The starting design is a 90-residue helical minibinder directed against a type II secretion system protein GspE N-terminal domain-containing protein from a Planctomycetota bacterium.

Target sequence: MSSFNRTPRPKLGEILIDMGLVTEEQVQQALGVQETTKETLGSIMVDMGCLSDSDFTRTLVMEYQLPYIILENYELDEELASLLSAEFLHSHKLLPFDRIGDTLLCAVTEVPREEILEEITRQTGCKPGLYAASLSEVNRYLSHLAPLKQQVPAEAVDQS

Starting design: MKKKSLKEKIIEKLKKMMELFKNGEIDWELVLFLFYELTEQISNDKDSSKKEKREITKMMAKLRKQIEEEYEKKQSKSGFSFFYFYFYYR

Modelled complex:
């Protein structure tokens, strides 16, 4: 399953248009933002307000054919978040939430590159089993289970 | 008439899905979509407790892993993955 997670980025925009979730103009606007931020197209479109969090998650499931998890309805094994550094988890928006046999179940909001999956295996000894989850849920759980040393936004400290 | 619990309803749907998948009547993509739909159905159920929903979700995750392992064995024997070709060359 994890070996087929490599897909071209232009297909996401076309799929979203075909599903009627966004317009071609919105995709072009998001692509322009992406050139300066280097974030994923789906994340940018959610941040722009043209795509809901749940619609983005459903698109990840349909495009990448990943299984779906709603973390609120799952009893997480919270100790698993300590198997990888908080910096690694936040950088890749990835949350380990259970282990079944040799498989580490990981909630993701983007398709990780193969080298990221290999690093998980190297550090944990487990095969990653990827589950698409909502961006807001993954961010919320990462903030609680794998806190970085400071959660106060640098902008908030400087802007006022 | 006996009222079925959410867990019993989900188990019945999962058994039917498995039967259809083993018989070749539905493909892996539809199995993934059905799991997605069941996850939504569980989340949206108004009569079930949070504990019951978590139990059902854990059961589905375990079953999903079993089906995924069986599917990977079939793909490995063929030497060619339909999903890899589909996503890589689209």
């Amino acid at each position: 399953m994890s070996s087929f997670n490599r897909t071209p980025r232009p297909k996401l925009g076309e799929i979203l248009i075909d599903m009627g979730l966004v317009t071609e103009e919105q995709v072009q606007q998001a692509l322009g933002v992406q050139e300066t931020t280097k974030e994923t197209l789906g994340s940018i479109m959610v941040d722009m307000g043209c795509l809901s969090d749940s619609d983005f998650t459903r698109t990840l499931v349909m495009e990448y054919q990943l299984p779906y998890i709603i973390l609120e309805n799952y009893e997480l094994d919270e100790e698993l978040a300590s198997l990888l550094s908080a910096e690694f988890l936040h950088s890749h928006k990835l949350l380990p939430f259970d282990r079944i046999g040799d498989t580490l179940l990981c909630a993701v909001t983007e398709v990780p590159r193969e080298e990221i999956l290999e690093e998980i295996t190297r550090q944990t000894g487990c095969k990653p089993g990827l589950y698409a989850a909502s961006l807001s849920e993954v961010n919320r759980y990462l903030s609680h289970l794998a806190p970085l040393k400071q959660q106060v936004p640098a902008e908030a400290v400087d802007q006022s | 008439m006996k009222k079925k619990s959410l867990k019993e309803k989900i188990i019945e749907k999962l058994k039917k899905m498995m039967e259809l998948f083993k018989n070749g009547e539905i493909d892996w993509e539809l199995v993934l979509f059905l799991f997605y739909e069941l996850t939504e159905q569980i989340s949206n159920d108004k009569d079930s407790s949070k504990k019951e929903k978590r139990e059902i979700t854990k059961m589905m995750a375990k079953l999903r892993k079993q089906i995924e392992e069986e599917y990977e064995k079939k793909q490995s024997k063929s030497g060619f993955s339909f999903f890899y070709f589909y996503f890589y060359y689209r």

All structures and effects on binding described here are computed rather than measured, resting on how a prediction model judges the interface.

The binder's second helix lays L32, Y36, T39 and E40 across target residues R58, V61, Q65, Y68 and I70. From the third helix, R54, T57 and K58 meet the target loop running from E72 to E75, while R64 and K65 reach target P67 and I100. The fourth helix places F83 and F87 against target Q65 and Y64. Each trial alters the best design so far, called the reference, and is compared with it.

## Trial 1: Y36F+E68M

With Y36F+E68M, the design is less likely to bind, by the model. In the reference, binder Y36 lies against target R58, V61 and Y68, whereas binder E68, on the third helix, has no stable partner. The pair removes a hydroxyl and a negative charge, but the variant cannot be placed reliably, and the two effects cannot be separated.

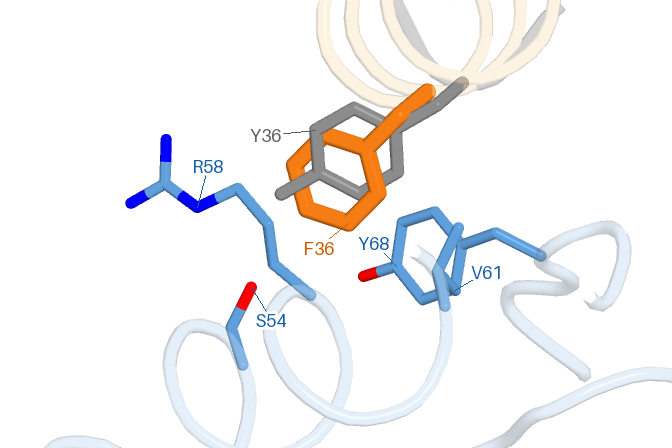
Y36F beside target S54, R58, V61 and Y68, with the old side chain in gray, the new in orange and target residues in blue. Throughout, dashed lines are the polar contacts of just the one model drawn; a bond that most other predictions lack is treated as absent in the text.

## Trial 2: Y84L

Y84L leaves the predicted likelihood of binding about the same and is not kept. Although the binder shifts, neither tyrosine nor leucine at this fourth-helix position holds a contact with the target, which suggests that the ring is dispensable.

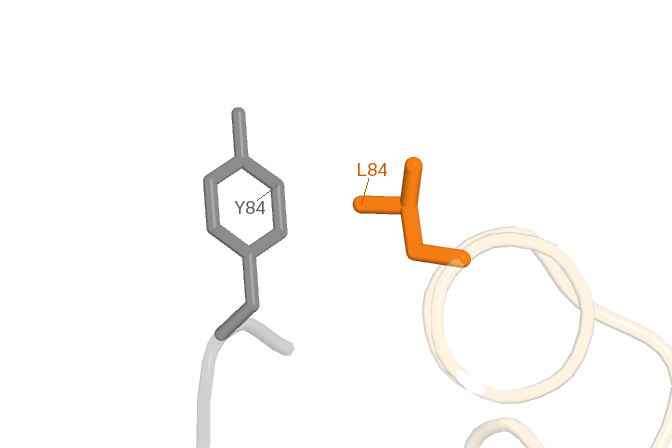
Y84L, with the old binder laid onto the new pose and no target residue near enough to draw.

## Trial 3: Y36F+Y84R

The model finds Y36F+Y84R about as likely to bind as the reference, which stays in place. Binder F36 keeps the tyrosine's contacts with target R58, V61 and Y68. In an adjusted pose, binder R84 reaches target L117 and binder K65 hydrogen-bonds to target T103. The hydroxyl at position 36 thus seems unnecessary, casting suspicion on E68M in the first trial, although R84 could be compensating here.

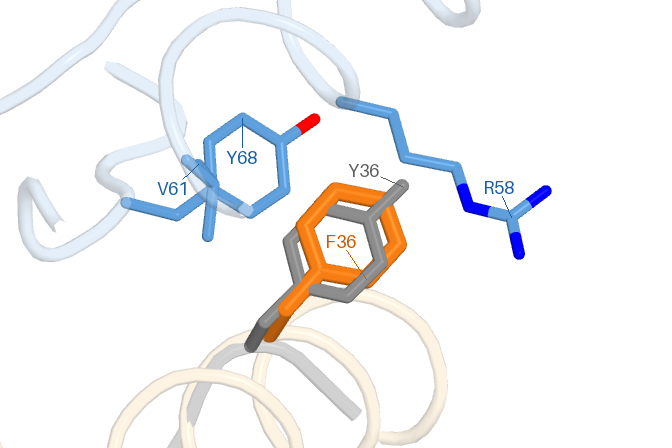
Y36F with target R58, V61 and Y68.

## Trial 4: E40Q+E68T

E40Q+E68T makes binding less likely, by the model. Binder E40 originally rests against target Y68 and hydrogen-bonds to it, and a neutral amide would generally accept that bond less strongly than a carboxylate. Yet the variant's placement is uncertain, and binder E68 is again replaced, so either substitution could be responsible.

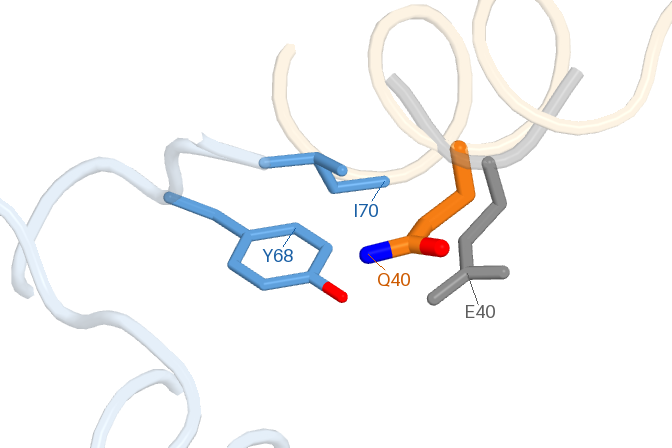
E40Q near target Y68 and I70, with the variant laid onto the reference pose.

## Trial 5: K58E

The charge reversal K58E lowers the modelled likelihood of binding. Binder K58 lies along target Y74, next to the acidic target E75. No dependable pose emerges for the variant, so repulsion between the new glutamate and this loop is a plausible inference only.

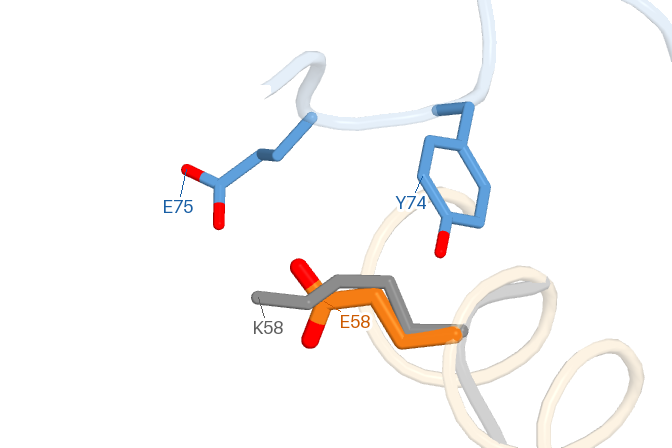
K58E near target Y74 and E75, superimposed on the reference pose.

## Trial 6: E29L+Y36H

By the model, E29L+Y36H is less likely to bind. Binder E29, on the second helix, has no persistent contact, while Y36 covers target R58, V61 and Y68. Histidine's smaller, more polar ring may suit that patch poorly, but with two substitutions and no reliable pose, the cause remains open.

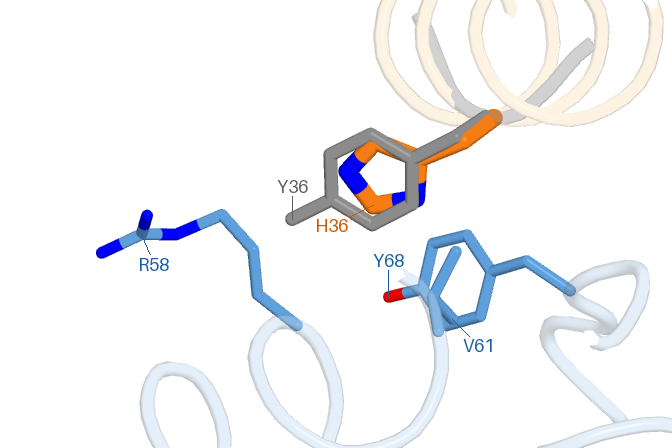
Y36H near target R58, V61 and Y68, superimposed on the reference pose.

## Trial 7: L32M

L32M makes little difference to the predicted chance of binding and is not adopted. Binder L32 sits against target Q65. Methionine is similarly nonpolar and might serve in its place, though the variant's pose is too uncertain to show this.

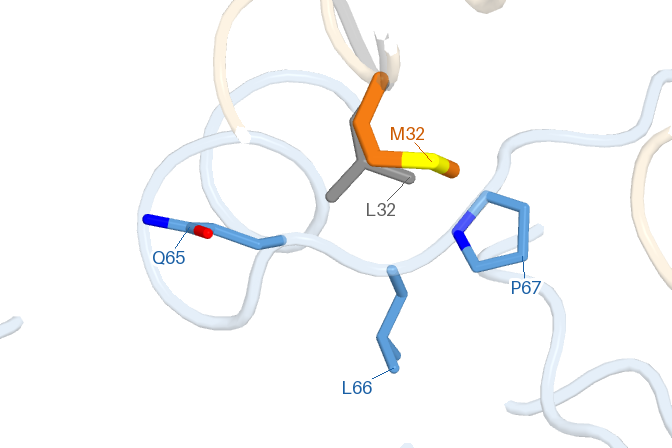
L32M near target Q65, L66 and P67, superimposed on the reference pose.

## Trial 8: F87N

With F87N, binding is about as likely as before, by the model, and the starting design remains the reference. The small amide gives up the ring's contact with target Y64. As the binder moves, its S43 gains a backbone hydrogen bond with target N73, while its T39 and R54 lose contact with target I70 and E75, respectively. These changes may roughly cancel.

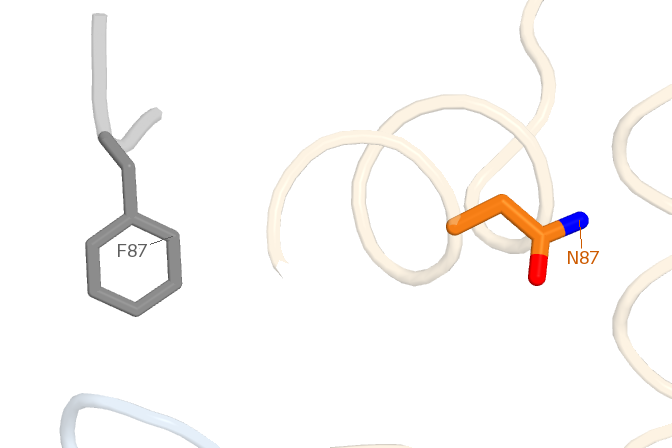
F87N, with the old binder laid onto the new pose and no target residue within drawing range.

## Trial 9: S43D

S43D is more likely to bind, by the model, and becomes the reference. The serine, on the binder's second helix, only grazes target I70 and N73. In a shifted pose, aspartate settles against I70 and hydrogen-bonds to N73. Its greater reach and its carboxylate, a good acceptor for an amide, probably turn a marginal position into a useful one.

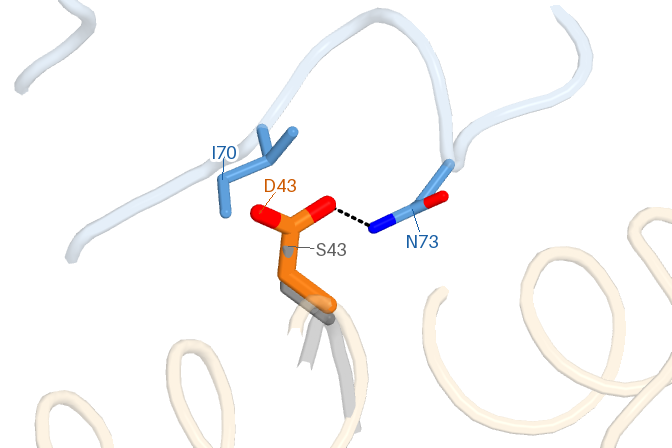
S43D with target I70 and N73.

## Trial 10: R54N

R54N leaves the design less likely to bind in the prediction. Binder R54 hydrogen-bonds to the backbone of target E72 and stretches along N73, Y74 and E75. Asparagine retains only the E75 contact, and the repositioned binder loses a salt bridge from its K50 to target E72. The shorter, neutral side chain appears unable to span this acidic loop.

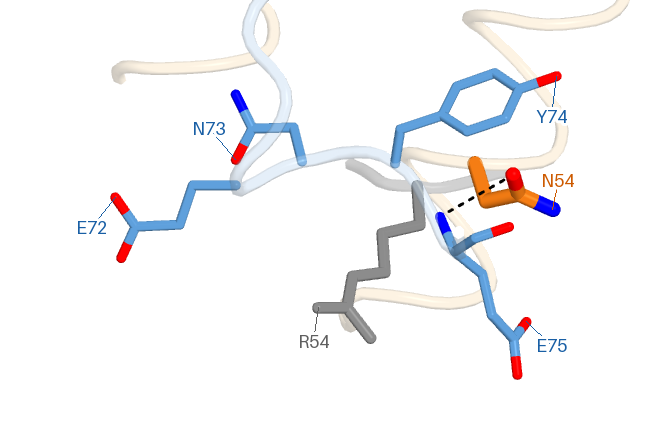
R54N with target E72, N73, Y74 and E75.

## Trial 11: D43Y

The model rates D43Y less likely to bind, so aspartate stays. Tyrosine still touches target I70 but forfeits the hydrogen bond to target N73. The binder also moves, gaining a bond between the backbones of its R54 and target N73 while losing the salt bridge from its K58 to target D98. Polar pairing seems to matter more than bulk at position 43.

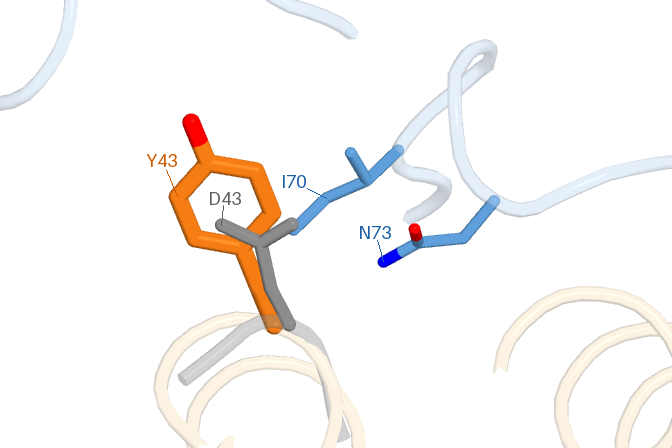
D43Y with target I70 and N73.

## Trial 12: W28Y

W28Y is neither more nor less likely to bind, by the model, and is set aside. The pose changes, but neither aromatic side chain engages the target consistently, suggesting that this second-helix position contributes little to the interface.

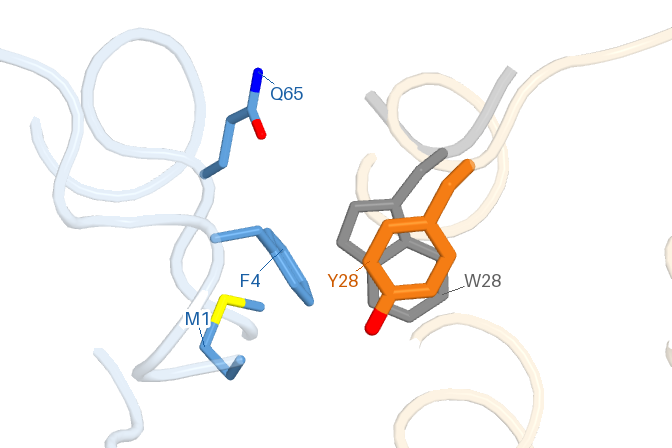
W28Y with target M1, F4 and Q65.

## Trial 13: D27L

The computed likelihood of binding is essentially unchanged by D27L, which is not carried forward. This binder loop residue lacks a lasting target contact before and after, despite some movement of the binder. That may be why exchanging a charge for a hydrophobic group is tolerated.

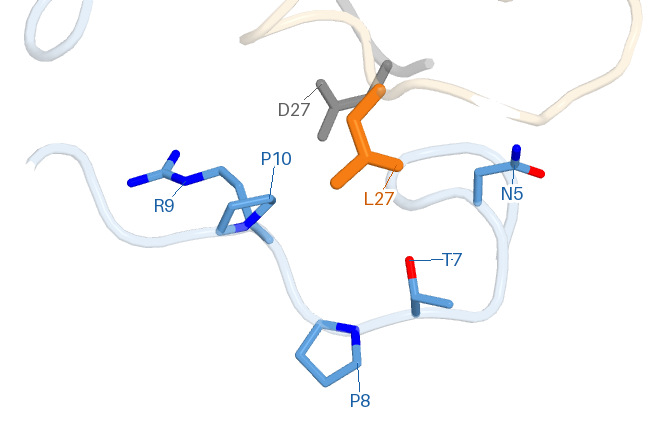
D27L near target N5, T7, P8, R9 and P10, with the old binder laid onto the new pose.

## Trial 14: E29K+L32F

E29K+L32F is far more likely to bind, by the model, and both substitutions join S43D in the reference. Binder L32 touches target Q65 and P67, whereas F32 lies against target V61, Q65 and L66. Binder position 29 only brushes target Q65 with either charge. In the new pose, binder F83 meets target L117 and the backbone of binder Y86 hydrogen-bonds to target R9, although binder E40 no longer rests on target Y68.

The broad phenyl ring plausibly fills this partly nonpolar surface better than leucine. Neither substitution is tested alone, however, and the charge reversal may also contribute.

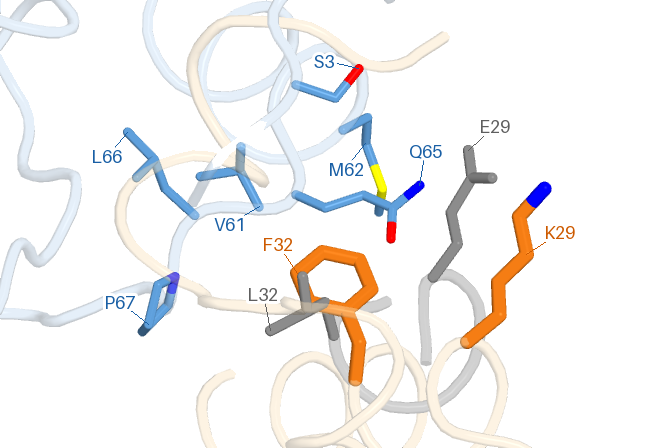
E29K+L32F with target S3, V61, M62, Q65, L66 and P67.

## Trial 15: F32I+K65Y

After F32I+K65Y, the model considers binding far less likely. Binder I32 contacts target Q65 and P67, abandoning V61 and L66. Binder Y65 keeps target T103 but loses the lysine's contact with target I100 and its salt bridge to target D102.

The binder shifts, and the contacts just gained by its F83 and Y86 disappear. New ones, from binder K29 to target Q65, F33 to target M62 and R64 to the backbone of target L130, evidently do not compensate. Losing the ring, the charge or both could explain the decline.

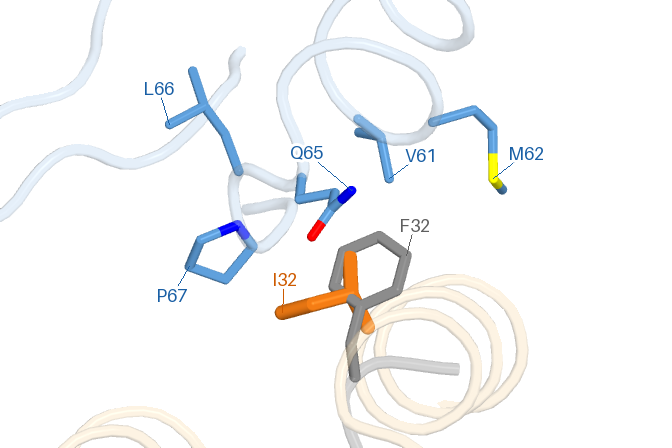
F32I with target V61, M62, Q65, L66 and P67.

## Trial 16: R54N

Repeated on the current reference, R54N is again less likely to bind, by the model. Asparagine now hydrogen-bonds to the backbone of target Y74 and touches Y74 and E75, but misses E72 and N73. Elsewhere, binder F33 gains target M62 and binder E40 re-engages target Y68, while binder K65 loses its salt bridge to target D102. A decline in both backgrounds supports the inference that arginine's reach or charge is valuable here.

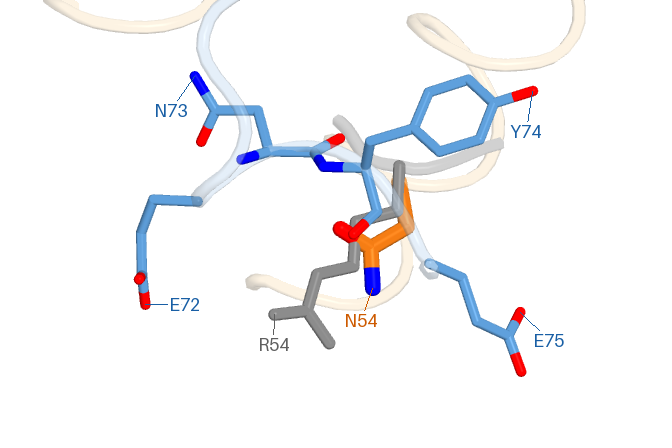
R54N beside the target loop residues E72, N73, Y74 and E75.

## Trial 17: A61V

A61V raises the predicted likelihood of binding and is carried forward. The alanine, on the binder's third helix, only skims target Y74, I100, L105 and Y131. Valine presses against Y74 and Y131, so its added methyl groups probably fill spare room in a hydrophobic hollow. Binder F33 also gains target M62, and binder E40 recovers its packing and hydrogen bond with target Y68. The salt bridge from binder K65 to target D102 is lost, which suggests it is not essential.

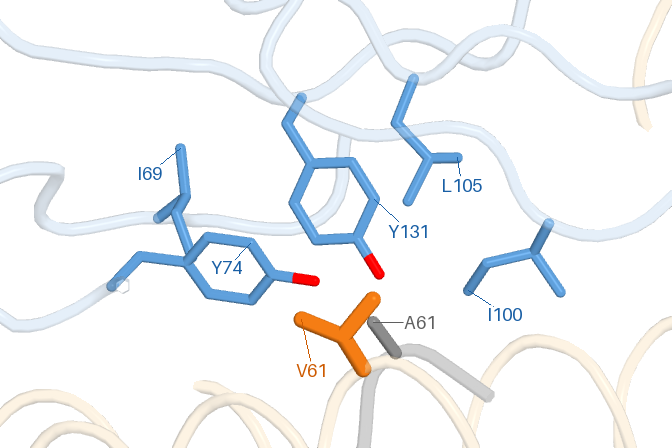
A61V with target I69, Y74, I100, L105 and Y131.

## Trial 18: Y36D+R64K

Y36D+R64K is far less likely to bind, by the model, and is discarded. Binder Y36 covers target V61, M62 and Y68, whereas aspartate offers only a hydrogen bond to the Y68 backbone. Binder K64 preserves the arginine's contact with target P67. The altered pose brings a salt bridge between binder E40 and target R58 but separates binder F33, F83 and Y86 from target M62, L117 and L66, respectively. Placing a short, charged group on a nonpolar patch is the likelier cause, though R64K cannot be excluded.

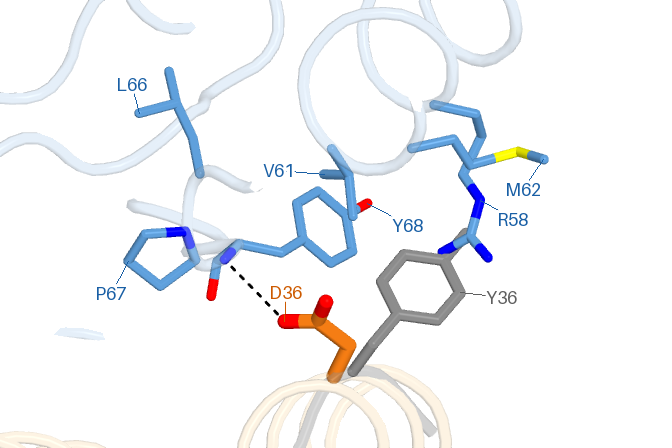
Y36D with target R58, V61, M62, L66, P67 and Y68.

## The resulting design

The best design overall carries E29K+L32F+S43D+A61V. By the model, it is far more likely to bind than the starting design, and its interface is predicted with confidence.

Final sequence: MKKKSLKEKIIEKLKKMMELFKNGEIDWKLVFFLFYELTEQIDNDKDSSKKEKREITKMMVKLRKQIEEEYEKKQSKSGFSFFYFYFYYR

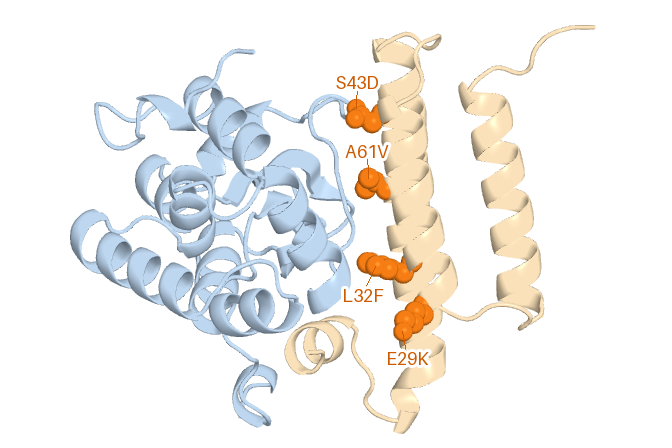
The final complex, with the target in pale blue, the binder in pale orange and the side chains that differ from the start as orange spheres.

## What the target wants

On the binder's second helix, the predictions favor aromatic side chains at positions 32 and 36, which join F33 over the target surface formed by V61, M62, Q65, L66 and Y68. The support for binder F32 comes together with K29. Further along, they favor hydrogen-bond acceptors, clearly D43 facing target N73 and more tentatively E40 facing target Y68.

On the third helix, they favor long, positive side chains at positions 54 and 58, near the target's acidic E72, E75 and D98, and a compact hydrophobic valine at position 61 against target Y74 and Y131. The fourth helix adds aromatic contacts around target Q65 and L117, although the single substitutions tried there, before the pose changed, have little predicted effect, as do those at binder positions 27 and 28.

The predictions argue against shortening binder R54 to asparagine, reversing the charge of K58 or replacing D43 with a bulky ring. On the weaker evidence of paired substitutions, they also discourage histidine or aspartate at binder position 36, isoleucine at 32 combined with tyrosine at 65, and replacement of binder E68.